A surface built from β-strands sets a binder a chemical problem. Greasy and polar side chains lie next to one another, and while covering the first kind tends to pay, covering the second means replacing hydrogen bonds to water. The target here, a bacterial cytoplasmic protein or possibly one domain of it, offers such a surface to a 76-residue minibinder.

Target sequence: MHKLCPTLGALALCFVGVAPARAQDPVQVAPNNFKVLLENDQVRVLDFHSKGEKVPMHSHPTYLTYDISGSGKTIYTSPDGKTTEREYKPGQTTWNGATTHATQSNGEIHVLLVELKTQPATKK

Starting binder: QHSSSTATTTTTTTDAEMKKELGKMVEKRGKEYRKKLEKMKKKKGKDKDDDEEELKKIGEEMIKDVAKIYMKYASQ

Every structure and outcome below is a computed view of the interface, and none was measured in a lab. Each mutant is built on, and compared with, the working design, meaning the best one so far. Residues belong to the binder unless marked as the target's.

## Mutant 1: G30L and D47H

Q: The starting binder cannot be placed on the target with confidence, so G30 in helix 1 and D47 in a loop have no known partners. What do G30L and D47H do?

A: The pair is predicted to be highly advantageous, and both swaps enter the working design. L30 rests against target Q42 and V43, while H47 finds no lasting partner. Leucine plausibly steadies the helix and adds greasy surface, but neither swap is tested alone, so the credit cannot be divided.

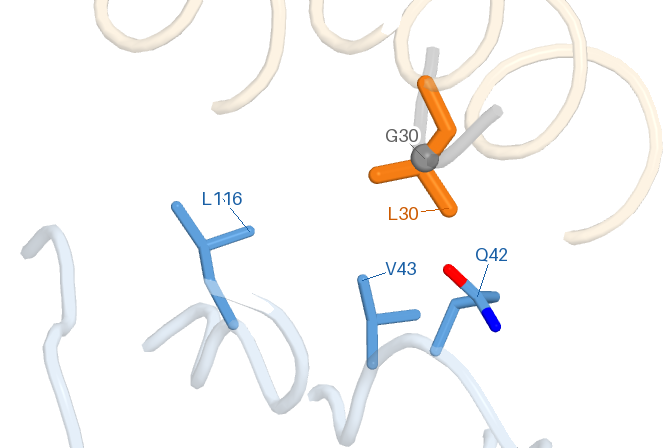
G30L beside target Q42, V43 and L116, with the old side chain in gray, the new one in orange and target residues in blue. Only one of the repeated predictions is pictured each time, with dashes for its possible hydrogen bonds; some don't hold up in repeat predictions, and the text doesn't count them.

## Mutant 2: L37A and I63Q

Q: Binder L37 in helix 1 has no steady partner, whereas I63 in helix 2 nestles among target L64, T65, Y66, L113 and V114. How do L37A and I63Q fare?

A: They are predicted to be severely damaging, leaving no reliable placement. A polar amide probably suits this largely greasy patch poorly, though L37A may also disturb the binder's fold.

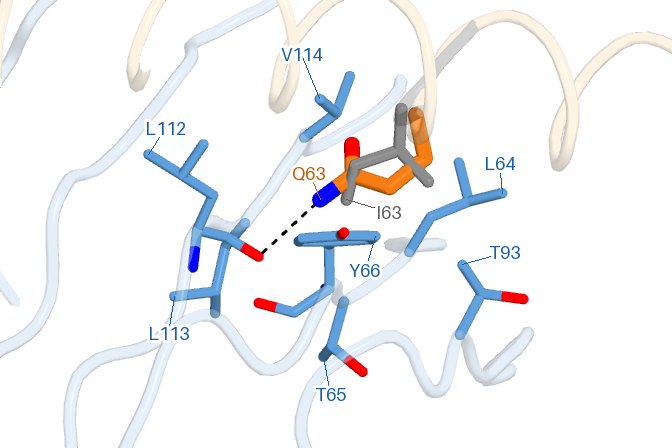
I63Q among target L64, T65, Y66, L113 and V114.

## Mutant 3: G59N

Q: G59 in helix 2 just grazes target L64. What happens when G59N gives it a side chain?

A: Heavy damage is predicted, and the binder's position becomes uncertain. The helix may pass too close to the target here to fit more than glycine.

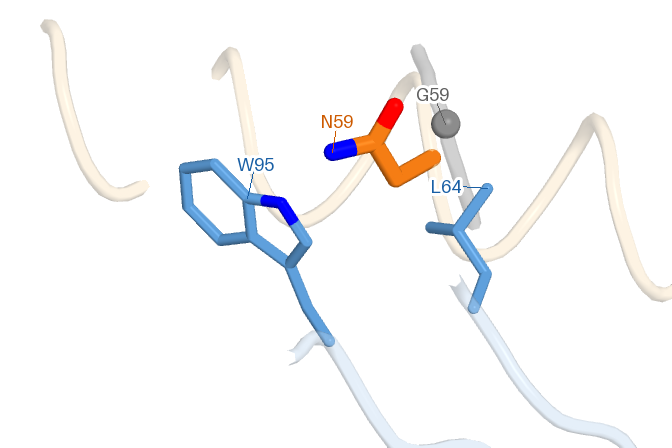
G59N near target L64 and W95.

## Mutant 4: K56R

Q: K56 in helix 2 lies against target W95. What comes of K56R, which keeps the positive charge?

A: It is predicted to be damaging. R56 only brushes the target's tryptophan, so in this design lysine's flexible chain may lie along the ring more easily.

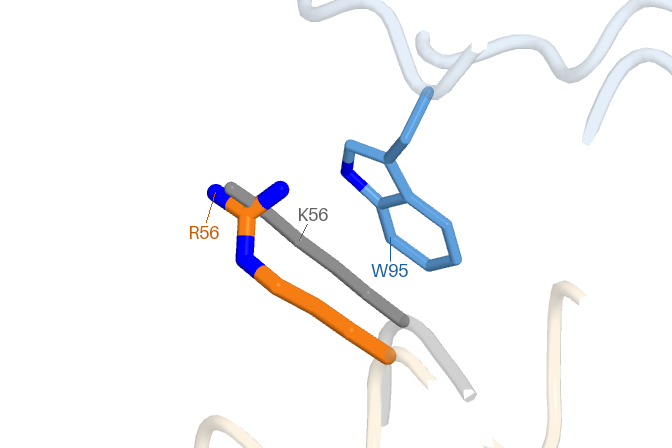
K56R beside target W95.

## Mutant 5: E60I

Q: E60 in helix 2 makes glancing contact with target L64 and T93. What does E60I change?

A: This swap is predicted to be strongly advantageous and joins G30L and D47H in the working design. I60 settles onto both residues, and M62 gains contact with target L116. Isoleucine can probably cover the target's leucine and threonine methyl group without the cost of stripping water from a charge.

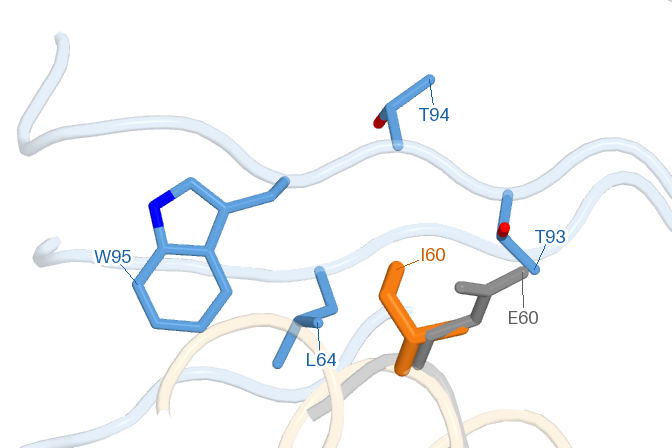
E60I with target L64, T93, T94 and W95.

## Mutant 6: M18W and M71W

Q: M18 in helix 1 skims target L37, and M71 in helix 2 leans on target Y66 and I68. What if M18W and M71W enlarge both?

A: The combination is predicted to be very damaging. W18 makes fuller contact with target L37, but W71 keeps only target I68, and Y70 loses its packing against target D47. A rigid ring at 71 may displace its neighbor, although either swap could be responsible.

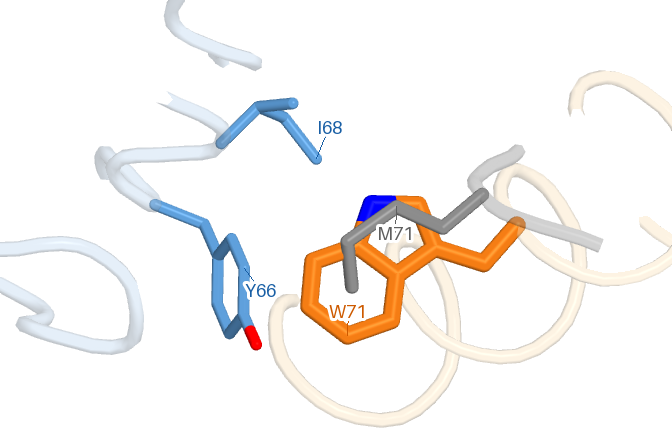
M71W beside target Y66 and I68.

## Mutant 7: R34S and G59L

Q: R34 in helix 1 lies against target Q42 and hydrogen-bonds to it, while G59 grazes target L64 and W95. Where do R34S and G59L lead?

A: To severe predicted damage, with no convincing binding arrangement. Serine may be too short to reach the target's glutamine, and leucine may crowd position 59, as suspected for asparagine.

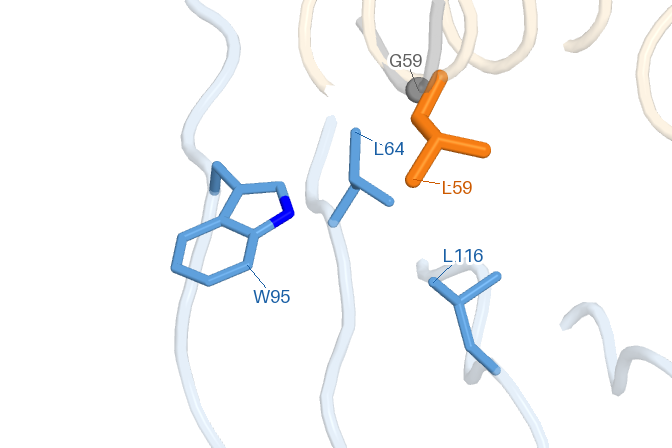
G59L near target L64, W95 and L116.

## Mutant 8: I63L

Q: I63 touches target L64, T65, Y66, L113 and V114. Does I63L, which only moves a branch, matter?

A: Yes, it is predicted to be highly damaging. L63 trades target L113 for target T93, while M62 parts from target L116 and K64 from target T93. This spot appears to select for shape as well as greasiness.

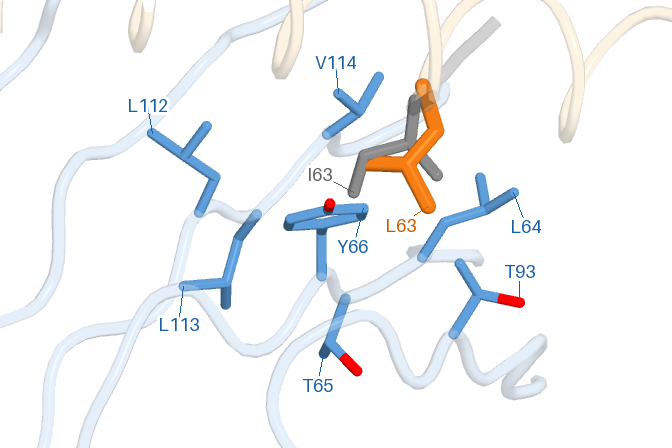
I63L among target L64, T65, Y66, T93, L113 and V114.

## Mutant 9: Q1Y and G23L

Q: Q1, in the terminal loop, has no regular partner, and G23 in helix 1 lightly meets target L38. What is the effect of Q1Y with G23L?

A: A damaging one, by prediction. Y1 remains unengaged, and L23 sits against target L38. That fuller contact does not explain the decline.

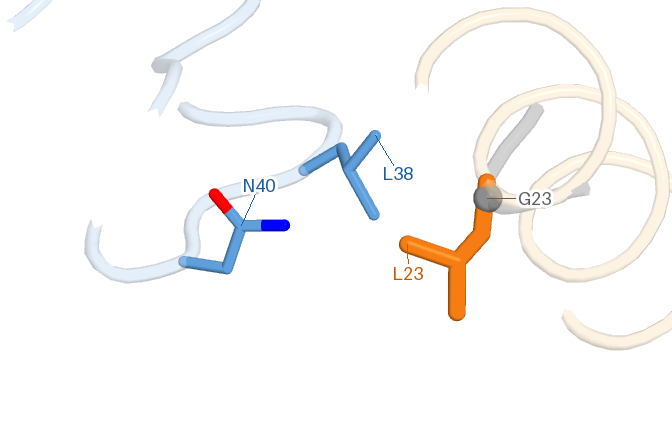
G23L near target L38 and N40.

## Mutant 10: K19W

Q: K19 in helix 1 brushes target L37 and L38. How does K19W suit these leucines?

A: The swap is predicted to be strongly damaging, even though W19 lies more fully against both. The contacts give no reason, a reminder that more touching need not mean a better design.

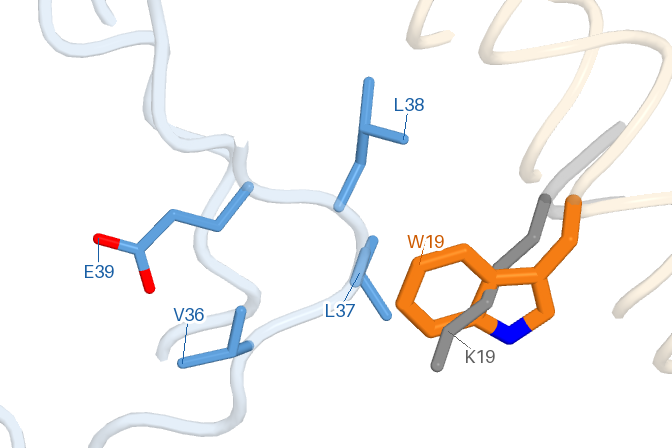
K19W alongside target V36, L37, L38 and E39.

## Mutant 11: Y70N and M71L

Q: Y70 in helix 2 contacts target L37, D47, I68, H110 and L112, hydrogen-bonding to the aspartate and histidine. M71 rests on target Y66 and I68. What follows from Y70N and M71L?

A: Predicted damage is large, and the binder has no dependable position. Asparagine probably cannot replace a ring that covers greasy residues while carrying a hydroxyl out to polar partners. The share due to M71L is unknown.

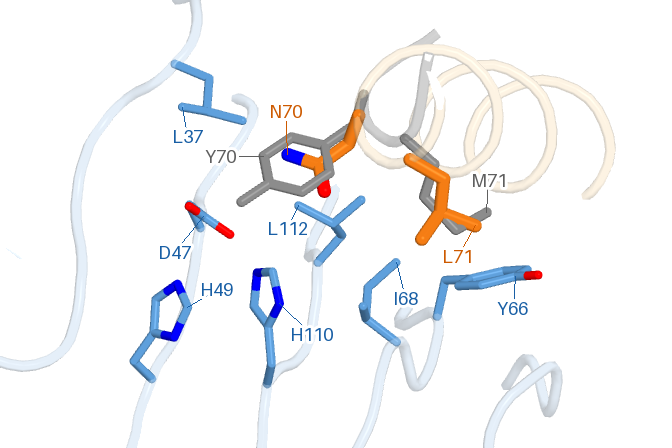
Y70N and M71L with target L37, D47, Y66, I68, H110 and L112.

## Mutant 12: K56G and A67M

Q: In helix 2, K56 meets target W95 and A67 meets target Y66. What if K56G removes one side chain while A67M lengthens the other?

A: Together they are predicted to be severely damaging, and no trustworthy complex emerges. Glycine may loosen the helix and uncover the target's tryptophan, methionine may be too bulky, or both.

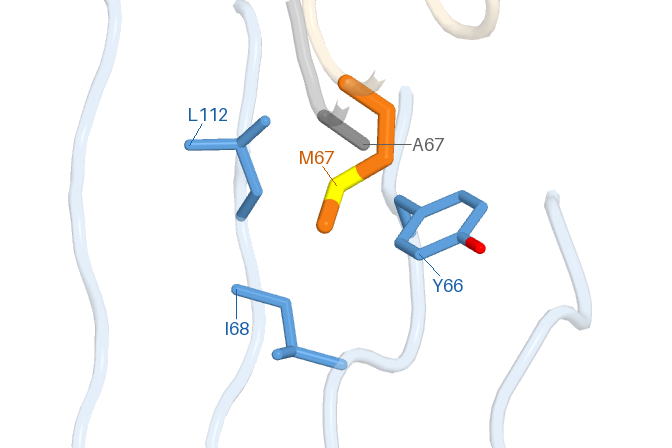
A67M near target Y66, I68 and L112.

## Mutant 13: A67V

Q: A67 presents a methyl group to target Y66. How does the modest enlargement A67V do alone?

A: It too is predicted to be very damaging. V67 keeps target Y66 and adds target L112, and binder V66 reaches target V114. However, I60 leaves target L64 and M71 leaves target Y66, suggesting that extra bulk shifts the whole helix.

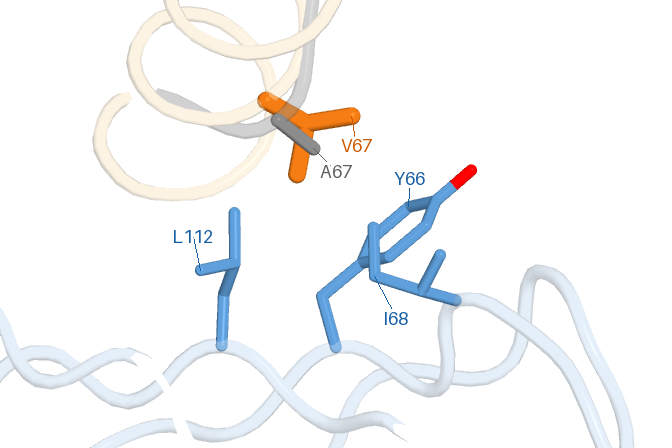
A67V near target Y66, I68 and L112.

## Mutant 14: R34E

Q: R34 both leans on target Q42 and hydrogen-bonds to it. What does reversing the charge with R34E do?

A: The reversal is predicted to be damaging. E34 still hydrogen-bonds to target Q42 but no longer lies against it, so arginine's length may matter alongside its polar tip.

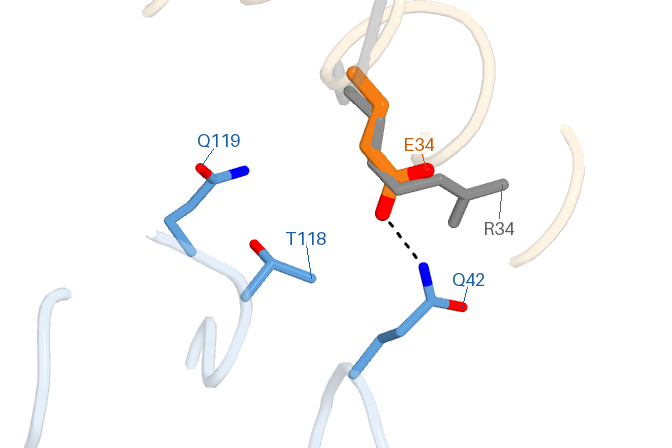
R34E with target Q42, T118 and Q119.

## Mutant 15: T8L and K56Y

Q: T8 in helix 1 makes no consistent contact, and K56 rests on target W95. How about T8L with K56Y?

A: This mutant is predicted to be damaging. L8 stays unengaged, Y56 touches target W95 and K123, and M62 loses target L116. The stiffer ring may nudge helix 2, though an effect of T8L cannot be excluded.

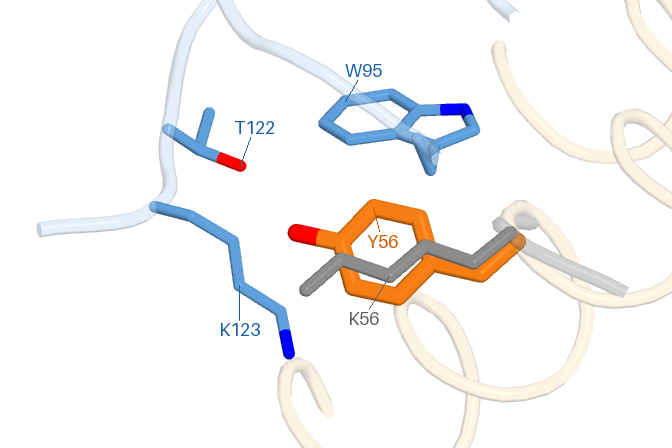
K56Y with target W95, T122 and K123.

## Mutant 16: E17L and K56R

Q: E17 in helix 1 lacks a steady partner, while K56 lies on target W95. What happens when E17L accompanies K56R?

A: The pair is predicted to be tolerated, with essentially no change, and is not carried forward. L17 finds no partner, and R56 keeps full contact with target W95. Both E60I and E17L distinguish this from mutant 4, so either might account for the milder outcome.

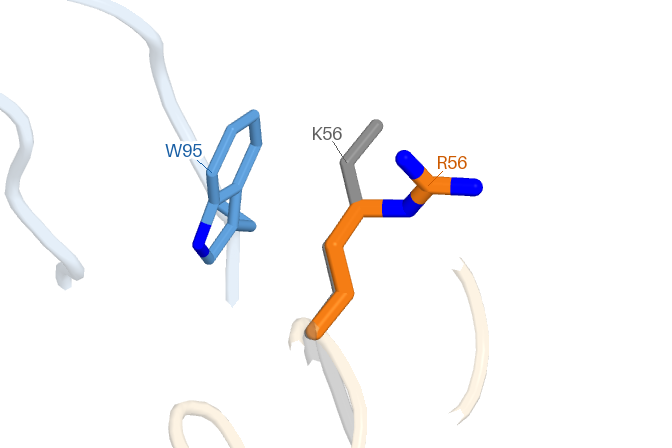
K56R beside target W95, with the old binder laid onto the new pose.

## Mutant 17: Y33N

Q: Y33 in helix 1 spans target W95 and L116. What results from Y33N?

A: Damage is the prediction. N33 has no persistent contact and M62 loses target L116, although L22 picks up target L37. The small amide likely lacks the reach and surface to cover this greasy patch.

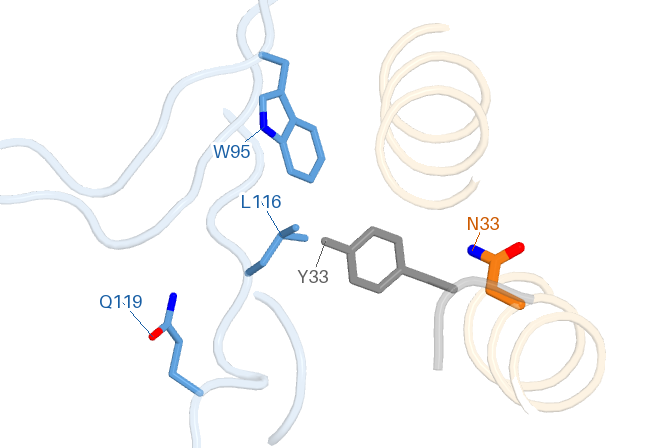
Y33N with target W95, L116 and Q119.

## Mutant 18: G59L

Q: G59 only skims target L64 and W95. What does G59L do by itself?

A: Alone, it is predicted to be highly damaging. L59 presses against target L64, W95 and L116, but Y33 loses target L116 and I60 loses target L64 and T93. Leucine seems to act as a wedge, gaining contacts at its neighbors' expense.

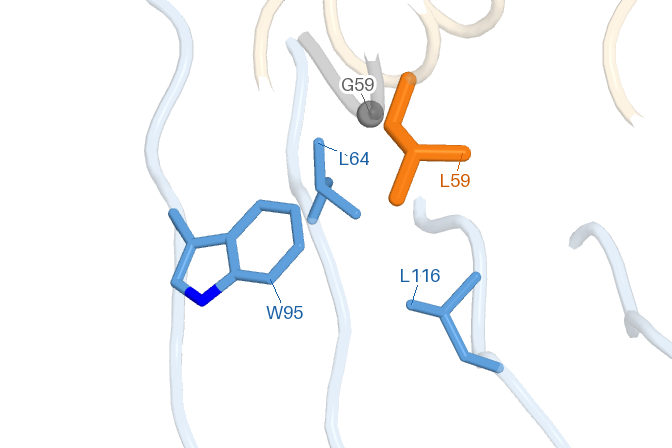
G59L among target L64, W95 and L116.

## What this target wants

The best design overall is mutant 5, carrying G30L, D47H and E60I. These swaps are predicted to be highly advantageous relative to the start, and the interface is modelled with confidence.

Final binder: QHSSSTATTTTTTTDAEMKKELGKMVEKRLKEYRKKLEKMKKKKGKHKDDDEEELKKIGIEMIKDVAKIYMKYASQ

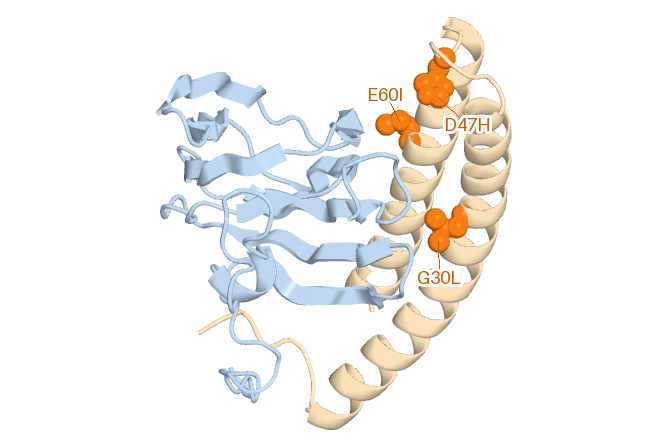
The whole final complex, with the target in pale blue, the binder in pale orange and side chains that differ from the start as orange spheres.

The predictions favor a closely fitted, mostly hydrophobic face on helix 2. Isoleucine at 60 covers target L64 and T93, and isoleucine at 63 fits the patch around target Y66 and V114. Tyrosine at 70 combines packing with hydrogen bonds to target D47 and H110, with a flexible methionine beside it at 71, though neither is tested alone. Between these anchors, small residues are favored: glycine at 59 and alanine at 67. Target W95 suits a long, flexible chain at 56, either lysine or, in some settings, arginine.

On helix 1, the favored design sets V26 and L30 against target V43, an aromatic ring at 33 over target W95 and L116, and arginine at 34 along target Q42.

The predictions argue against bulk at 59 or 67, glutamate at 60, a changed shape at 63, and shorter side chains at 33 or 34. Mutants with large greasy residues at 18, 19 or 23 also fare poorly, although only 19 is isolated. On this surface, added contact looks most promising when the existing contacts stay in place.